# Editing a minibinder along the N-terminal strands of SEC13

The surface covered by this binder lay at the N-terminus of a flowering-plant protein, SEC13 homolog B. It comprised two short strands and their flanking loops, a mixture of exposed backbone, hydrophobic side chains and charges.

Target sequence: MPAQKIETGHQDIVHDVAMDYYGKRLATASSDATIKIIGVGSGSQHLATLSAHRGPVWEVAWAHPKFGSLLASCSYDGQVIIWKEGNPNEWQQAHVFNDHKSSAGWWLGHH

The 63-residue starting minibinder: SIRFTIYIQIFLVKLPDGKLRLAYRALFYRYDDDDDDDDDDEKLLGEKVVFWDEDGNEVVVWR

Backbone model:
Amino acid sequence: MPAQKIETGHQDIVHDVAMDYYGKRLATASSDATIKIIGVGSGSQHLATLSAHRGPVWEVAWAHPKFGSLLASCSYDGQVIIWKEGNPNEWQQAHVFNDHKSSAGWWLGHH
Amino acid sequence: SIRFTIYIQIFLVKLPDGKLRLAYRALFYRYDDDDDDDDDDEKLLGEKVVFWDEDGNEVVVWR
């Protein structure tokens, strides 16, 4: 399939991207301390910006869909955040871990 | 202005056992479009190739 170019709208370097299981959405992690959720398909559509980290976000991962619509992120602020989608494209922090040794790799370790 | 872009490509990979597996490749760029007539200001920042396994989990093949 041809490559799709996506303008992220981030204000600083993108460190990681993760596509959801359905191939419909990307999560992007950036030095601007945000995560963006971007819809893909016949064009890119900005769906959400997740703003709770206090420093660069360097890893992001989707949970398996059997656990619901969940996303993990980690940052140099020392936090790992588990985000839960309530209403479509409305994300809230379900869990926050304040541990300098924690990472979004927690989700990768479950797979 | 400086922009941060991603090129994303979804493709099928044929495994040695004959099964087809979905995969994606993401390229991360820093893009400087303040330069006149300079289309080569795109700087590759990183690359990621990922498969979805049979259970739907991401398996990072390349980073």

The binder's first strand paired with target Gln4, Ile6 and Thr8, while its other strands reached the stretch from target Ile13 to Tyr21. Each trial edited the best design so far, called the parent, and was compared with it. All structures and outcomes came from a model's predictions of the interface, with nothing measured.

## Trial 1: phenylalanine 4 to leucine, isoleucine 10 to leucine

With leucine at both positions, predicted affinity was far lower. In the parent, binder Phe4 had hydrogen-bonded through its backbone to target Thr8 and rested against Gln11, Asp12 and Ile13, while binder Ile10 touched target Met19. Leucine may have covered that loop less well than a ring, but the variant could not be placed reliably, and neither edit was isolated.

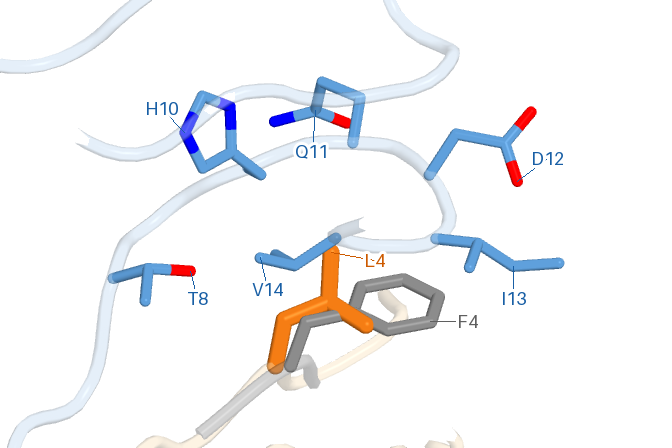
Phenylalanine 4 to leucine near target Thr8, Gln11, Asp12 and Ile13, with the old side chain gray, the new one orange and target residues blue. Dashes in these pictures mark polar contacts in a single prediction; the text follows the consensus of the predictions, so the two can differ.

## Trial 2: tyrosine 7 to tryptophan, lysine 48 to proline

Tryptophan and proline together left the design far behind in the prediction, without a dependable binding position. Binder Tyr7 had lain against target Lys5. Binder Lys48 had formed a salt bridge with target Asp16 and a hydrogen bond to the Val17 backbone. Proline could offer neither and tends to disrupt strands, making it a plausible culprit.

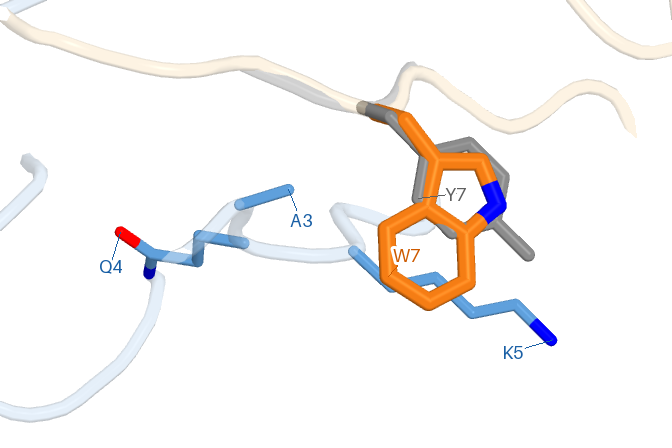
Tyrosine 7 to tryptophan beside target Ala3, Gln4 and Lys5.

## Trial 3: isoleucine 6 to leucine, lysine 48 to phenylalanine

Predicted binding was sharply reduced by this leucine and phenylalanine. Binder Ile6 had paired with the backbone of target Ile6 and contacted Thr8 and Val17. Leucine suits strands less well, and phenylalanine removed the charge facing target Asp16. Either could have mattered, and the modelled arrangement was too uncertain to interpret.

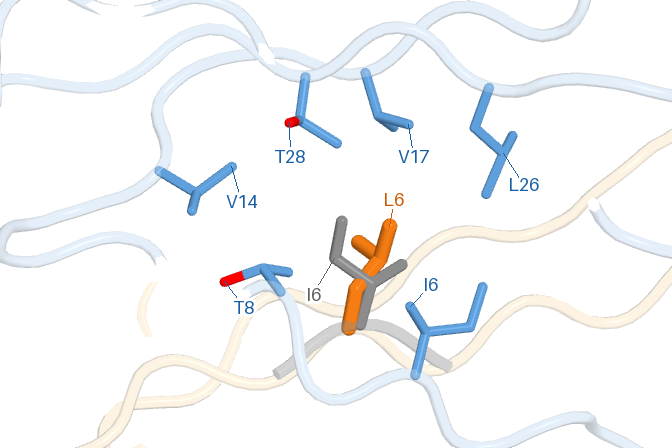
Isoleucine 6 to leucine among target Ile6, Thr8, Val14 and Val17.

## Trial 4: phenylalanine 4 to tryptophan, tyrosine 7 to glutamate

The modelled interface improved with tryptophan and glutamate, and both were carried forward. Binder Trp4 kept the bonds to target Thr8 and covered the same loop residues with a broader ring. Binder Glu7 touched target Ala3 as well as Lys5, whose positive charge may have suited it, although no salt bridge appeared. The credit belonged to the pair.

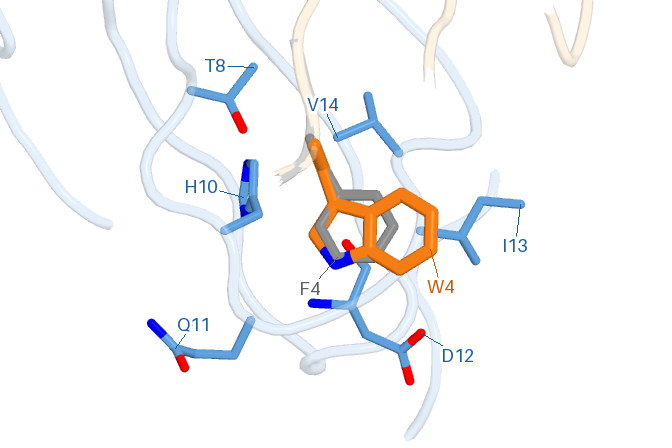
Phenylalanine 4 to tryptophan beside target Thr8, Gln11, Asp12 and Ile13.

## Trial 5: glycine 56 to valine

Valine alone made predicted affinity much lower. Binder Gly56, in the fourth strand, had only grazed target Tyr21 and His64, and valine made no lasting contact. Farther away, binder Ile8 lost target Met19 and binder Gln9 lost its bond to target Met1. Perhaps the fold needed glycine's small size or backbone freedom.

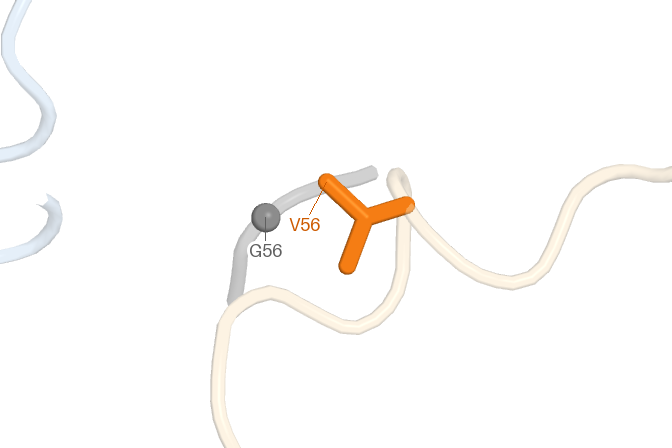
Glycine 56 to valine, with the old binder laid onto the new pose and no target residue near enough to draw.

## Trial 6: tyrosine 24 to glycine, phenylalanine 28 to methionine

These second-strand edits came out behind in the prediction. Binder Tyr24 had leaned on target Ala18 and Met19 and hydrogen-bonded to the Met19 backbone, whereas glycine scarcely reached Met19. Binder Met28 preserved phenylalanine's contacts with target Val14, Asp16 and Val17, so the missing tyrosine seemed the likelier cause.

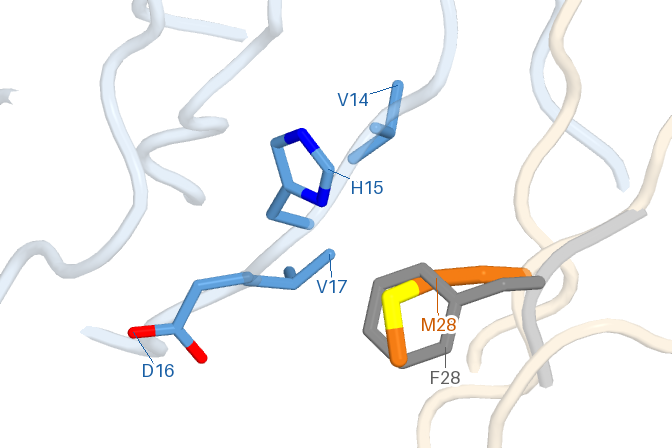
Phenylalanine 28 to methionine beside target Val14, His15, Asp16 and Val17.

## Trial 7: alanine 26 to valine, aspartate 37 to proline

Predicted binding was improved with valine and proline, and both entered the parent. Binder Ala26 had only brushed target Val17; the larger, strand-friendly valine settled against it. Binder Ile10 also gained a backbone bond to target Met1. Loop position 37 had no steady target contact either way, so any contribution from proline was probably indirect.

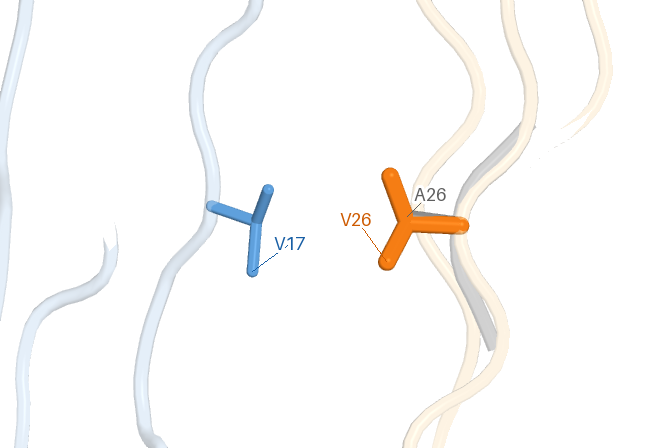
Alanine 26 to valine next to target Val17.

## Trial 8: isoleucine 10 to threonine

Threonine gave higher predicted affinity and was kept. It still touched target Met19 but gave up isoleucine's packing and backbone bond with target Met1. Elsewhere, binder Trp62 gained contact with target Asp16, while binder Arg63 and Trp52 lost contacts. Threonine retains isoleucine's branched shape with more polarity, but the contacts did not explain the gain.

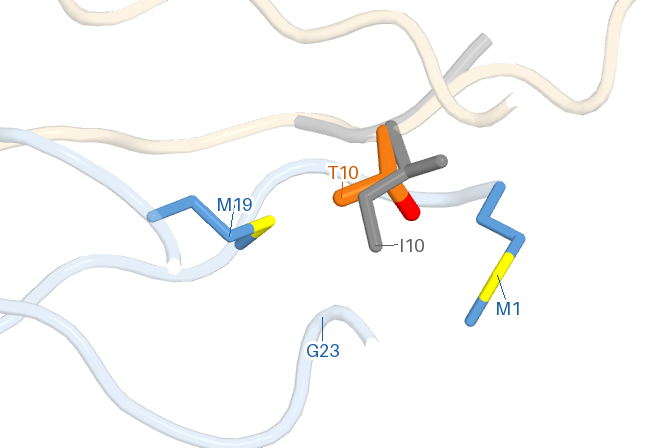
Isoleucine 10 to threonine near target Met1, Met19 and Gly23.

## Trial 9: tyrosine 24 to histidine

With histidine, the modelled interface deteriorated severely. The shorter ring still touched target Met19, but the hydrogen bond to its backbone disappeared, as did binder Thr10's contact with that residue. Glycine had lost the same bond, suggesting that tyrosine's reach and hydroxyl mattered here.

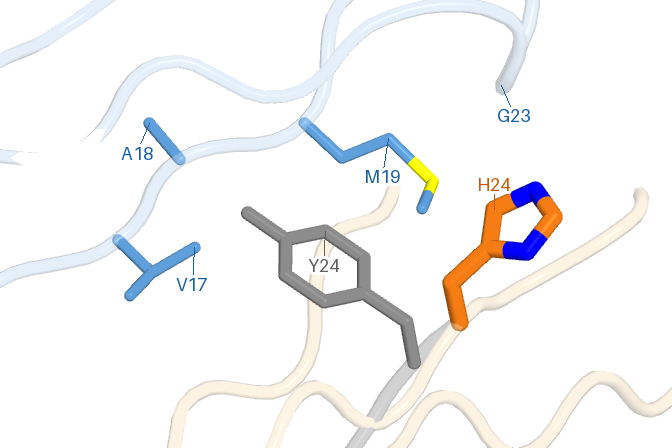
Tyrosine 24 to histidine beside target Val17, Ala18 and Met19.

## Trial 10: isoleucine 8 to serine, glutamine 9 to arginine

Serine and arginine put the design far behind in the prediction. Binder Ser8 kept the backbone bond to target Gln4 and the contact with Leu26, but lost Met19. Binder Arg9 retained glutamine's interactions with target Met1 and Ala3 and added packing against Met1. The likelier cost was a small polar residue facing a hydrophobic patch.

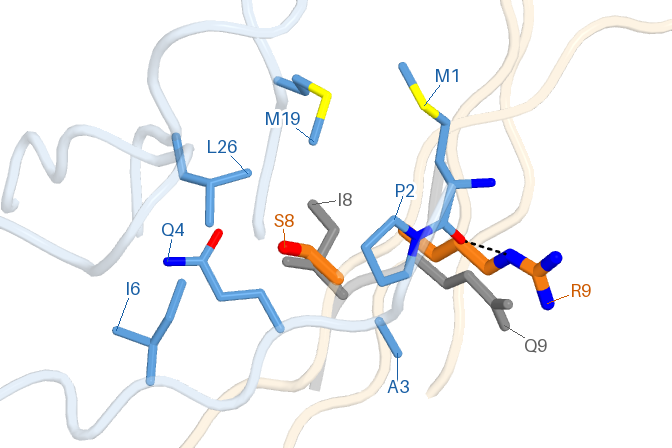
Isoleucine 8 to serine and glutamine 9 to arginine near target Met1, Ala3, Gln4, Met19 and Leu26.

## Trial 11: threonine 5 to isoleucine

Isoleucine left predicted binding essentially unchanged, so the parent stayed. Both branched side chains rested against target Glu7, suggesting that threonine's hydroxyl was dispensable. A new hydrogen bond from binder Tyr31 to target Lys5 brought no evident benefit.

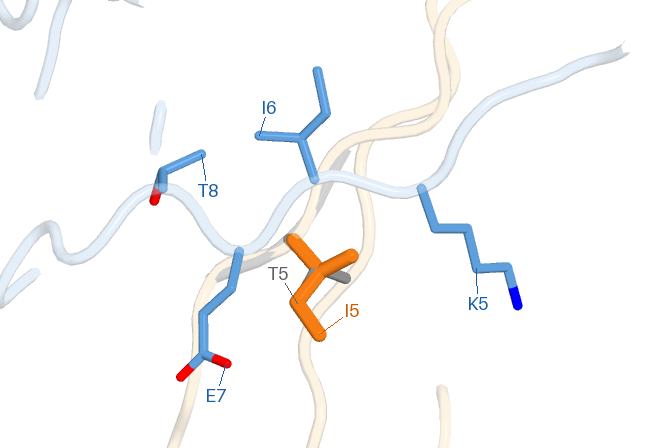
Threonine 5 to isoleucine beside target Lys5 and Glu7.

## Trial 12: glutamate 42 to glutamine, lysine 48 to tyrosine

Predicted affinity was much lower with glutamine and tyrosine, and the binder's placement became unreliable. Binder Glu42 had formed a salt bridge with target Lys5, and binder Lys48 with target Asp16. Both replacements were neutral, so lost charge pairing was a reasonable explanation.

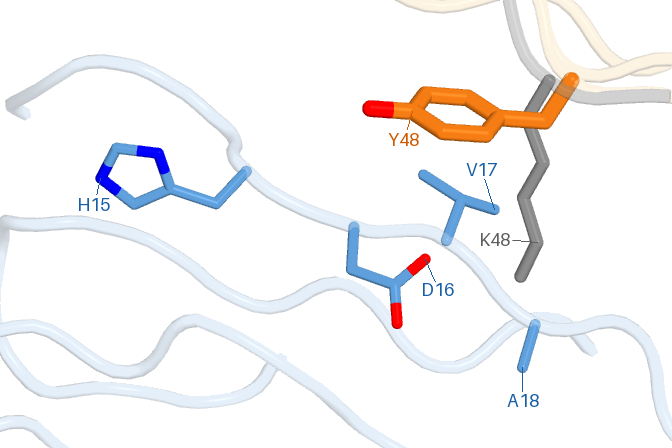
Lysine 48 to tyrosine near target His15, Asp16 and Val17, with the variant laid onto the earlier design's pose.

## Trial 13: glycine 46 to alanine, tryptophan 52 to proline

Alanine and proline came out ahead in the prediction and were carried forward. Neither third-strand position held a steady target contact before or after, as binder Trp52 had already lost its early hold on target Met19 and Tyr21. A less flexible binder backbone might have helped, but the contacts offered no explanation.

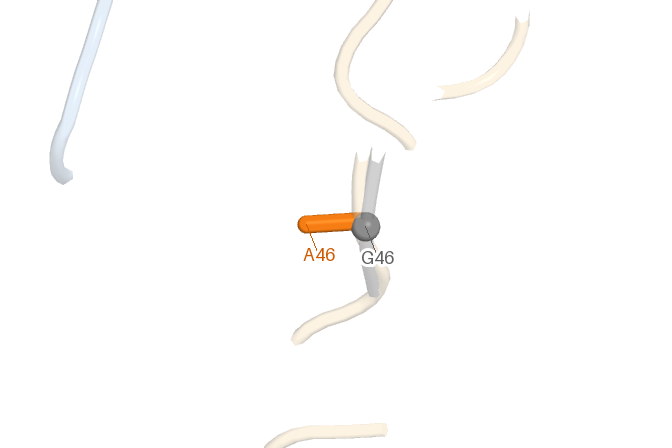
Glycine 46 to alanine, with no target residue close enough to show.

## Trial 14: glutamate 7 to tyrosine, phenylalanine 28 to alanine

Restoring tyrosine while introducing alanine reduced predicted binding. Binder Tyr7 touched target Lys5 but lost Ala3. Binder Ala28 reached only target Val14, leaving Asp16 and Val17, and binder Trp62 also lost Asp16. Thinner packing probably contributed, though the two edits could not be separated.

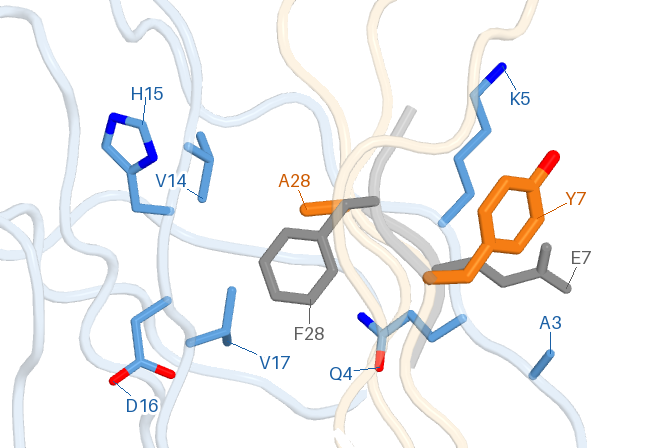
Glutamate 7 to tyrosine and phenylalanine 28 to alanine near target Ala3, Lys5, Val14, Asp16 and Val17.

## Trial 15: serine 1 to glycine

Glycine came out about level in the prediction and was not adopted. Neither residue at the binder's N-terminus engaged the target consistently, so there was probably little to lose.

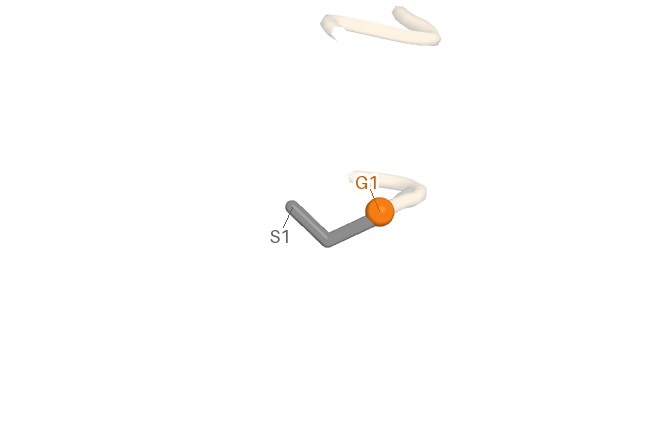
Serine 1 to glycine, too far from the target for any of its residues to be drawn.

## Trial 16: threonine 5 to isoleucine

On the newer parent, isoleucine again left predicted affinity about the same. It lay against target Glu7 just as threonine had, and threonine stayed.

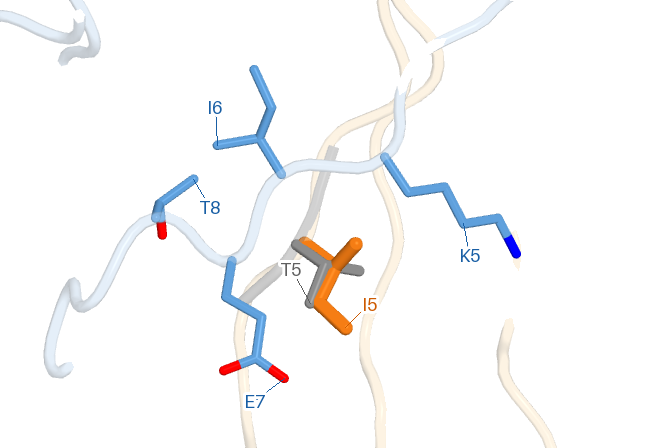
Threonine 5 to isoleucine alongside target Lys5, Ile6, Glu7 and Thr8.

## The resulting design

The best design came from trial 13 and carried Trp4, Glu7, Thr10, Val26, Pro37, Ala46 and Pro52. It finished far ahead of the start in the prediction, with a confidently modelled interface.

Its sequence: SIRWTIEIQTFLVKLPDGKLRLAYRVLFYRYDDDDDPDDDDEKLLAEKVVFPDEDGNEVVVWR

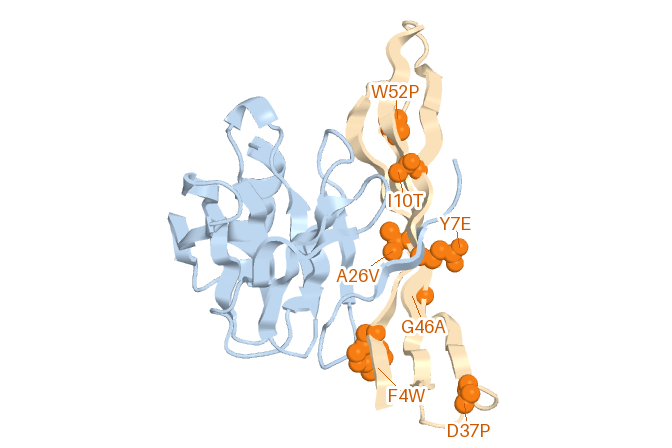
The whole final complex, with the target pale blue, the binder pale orange and side chains that differ from the start as orange spheres.

## What this target wants from a binder

The predictions favored a strand pairing binder positions 4, 6 and 8 with target Thr8, Ile6 and Gln4. Along it, they favored a broad aromatic at 4 against target Asp12 and Ile13, and isoleucines at 6 and 8 against target Val17, Met19 and Leu26. Glutamate suited position 7 and threonine position 10, while 5 accepted threonine or isoleucine.

On the second strand, they favored binder Tyr24 bonded to the target Met19 backbone, with valine at 26 and a large hydrophobic residue at 28 covering target Val17. Complementary charges completed the interface: binder Arg3 (never varied) with target Glu7, binder Glu42 with target Lys5, and binder Lys48 with target Asp16.

The clearest things to avoid, as single edits, were histidine at binder position 24 and valine at 56. The predictions also disfavored every design that replaced binder Lys48 or shrank positions 8 or 28, although each of those carried a second edit.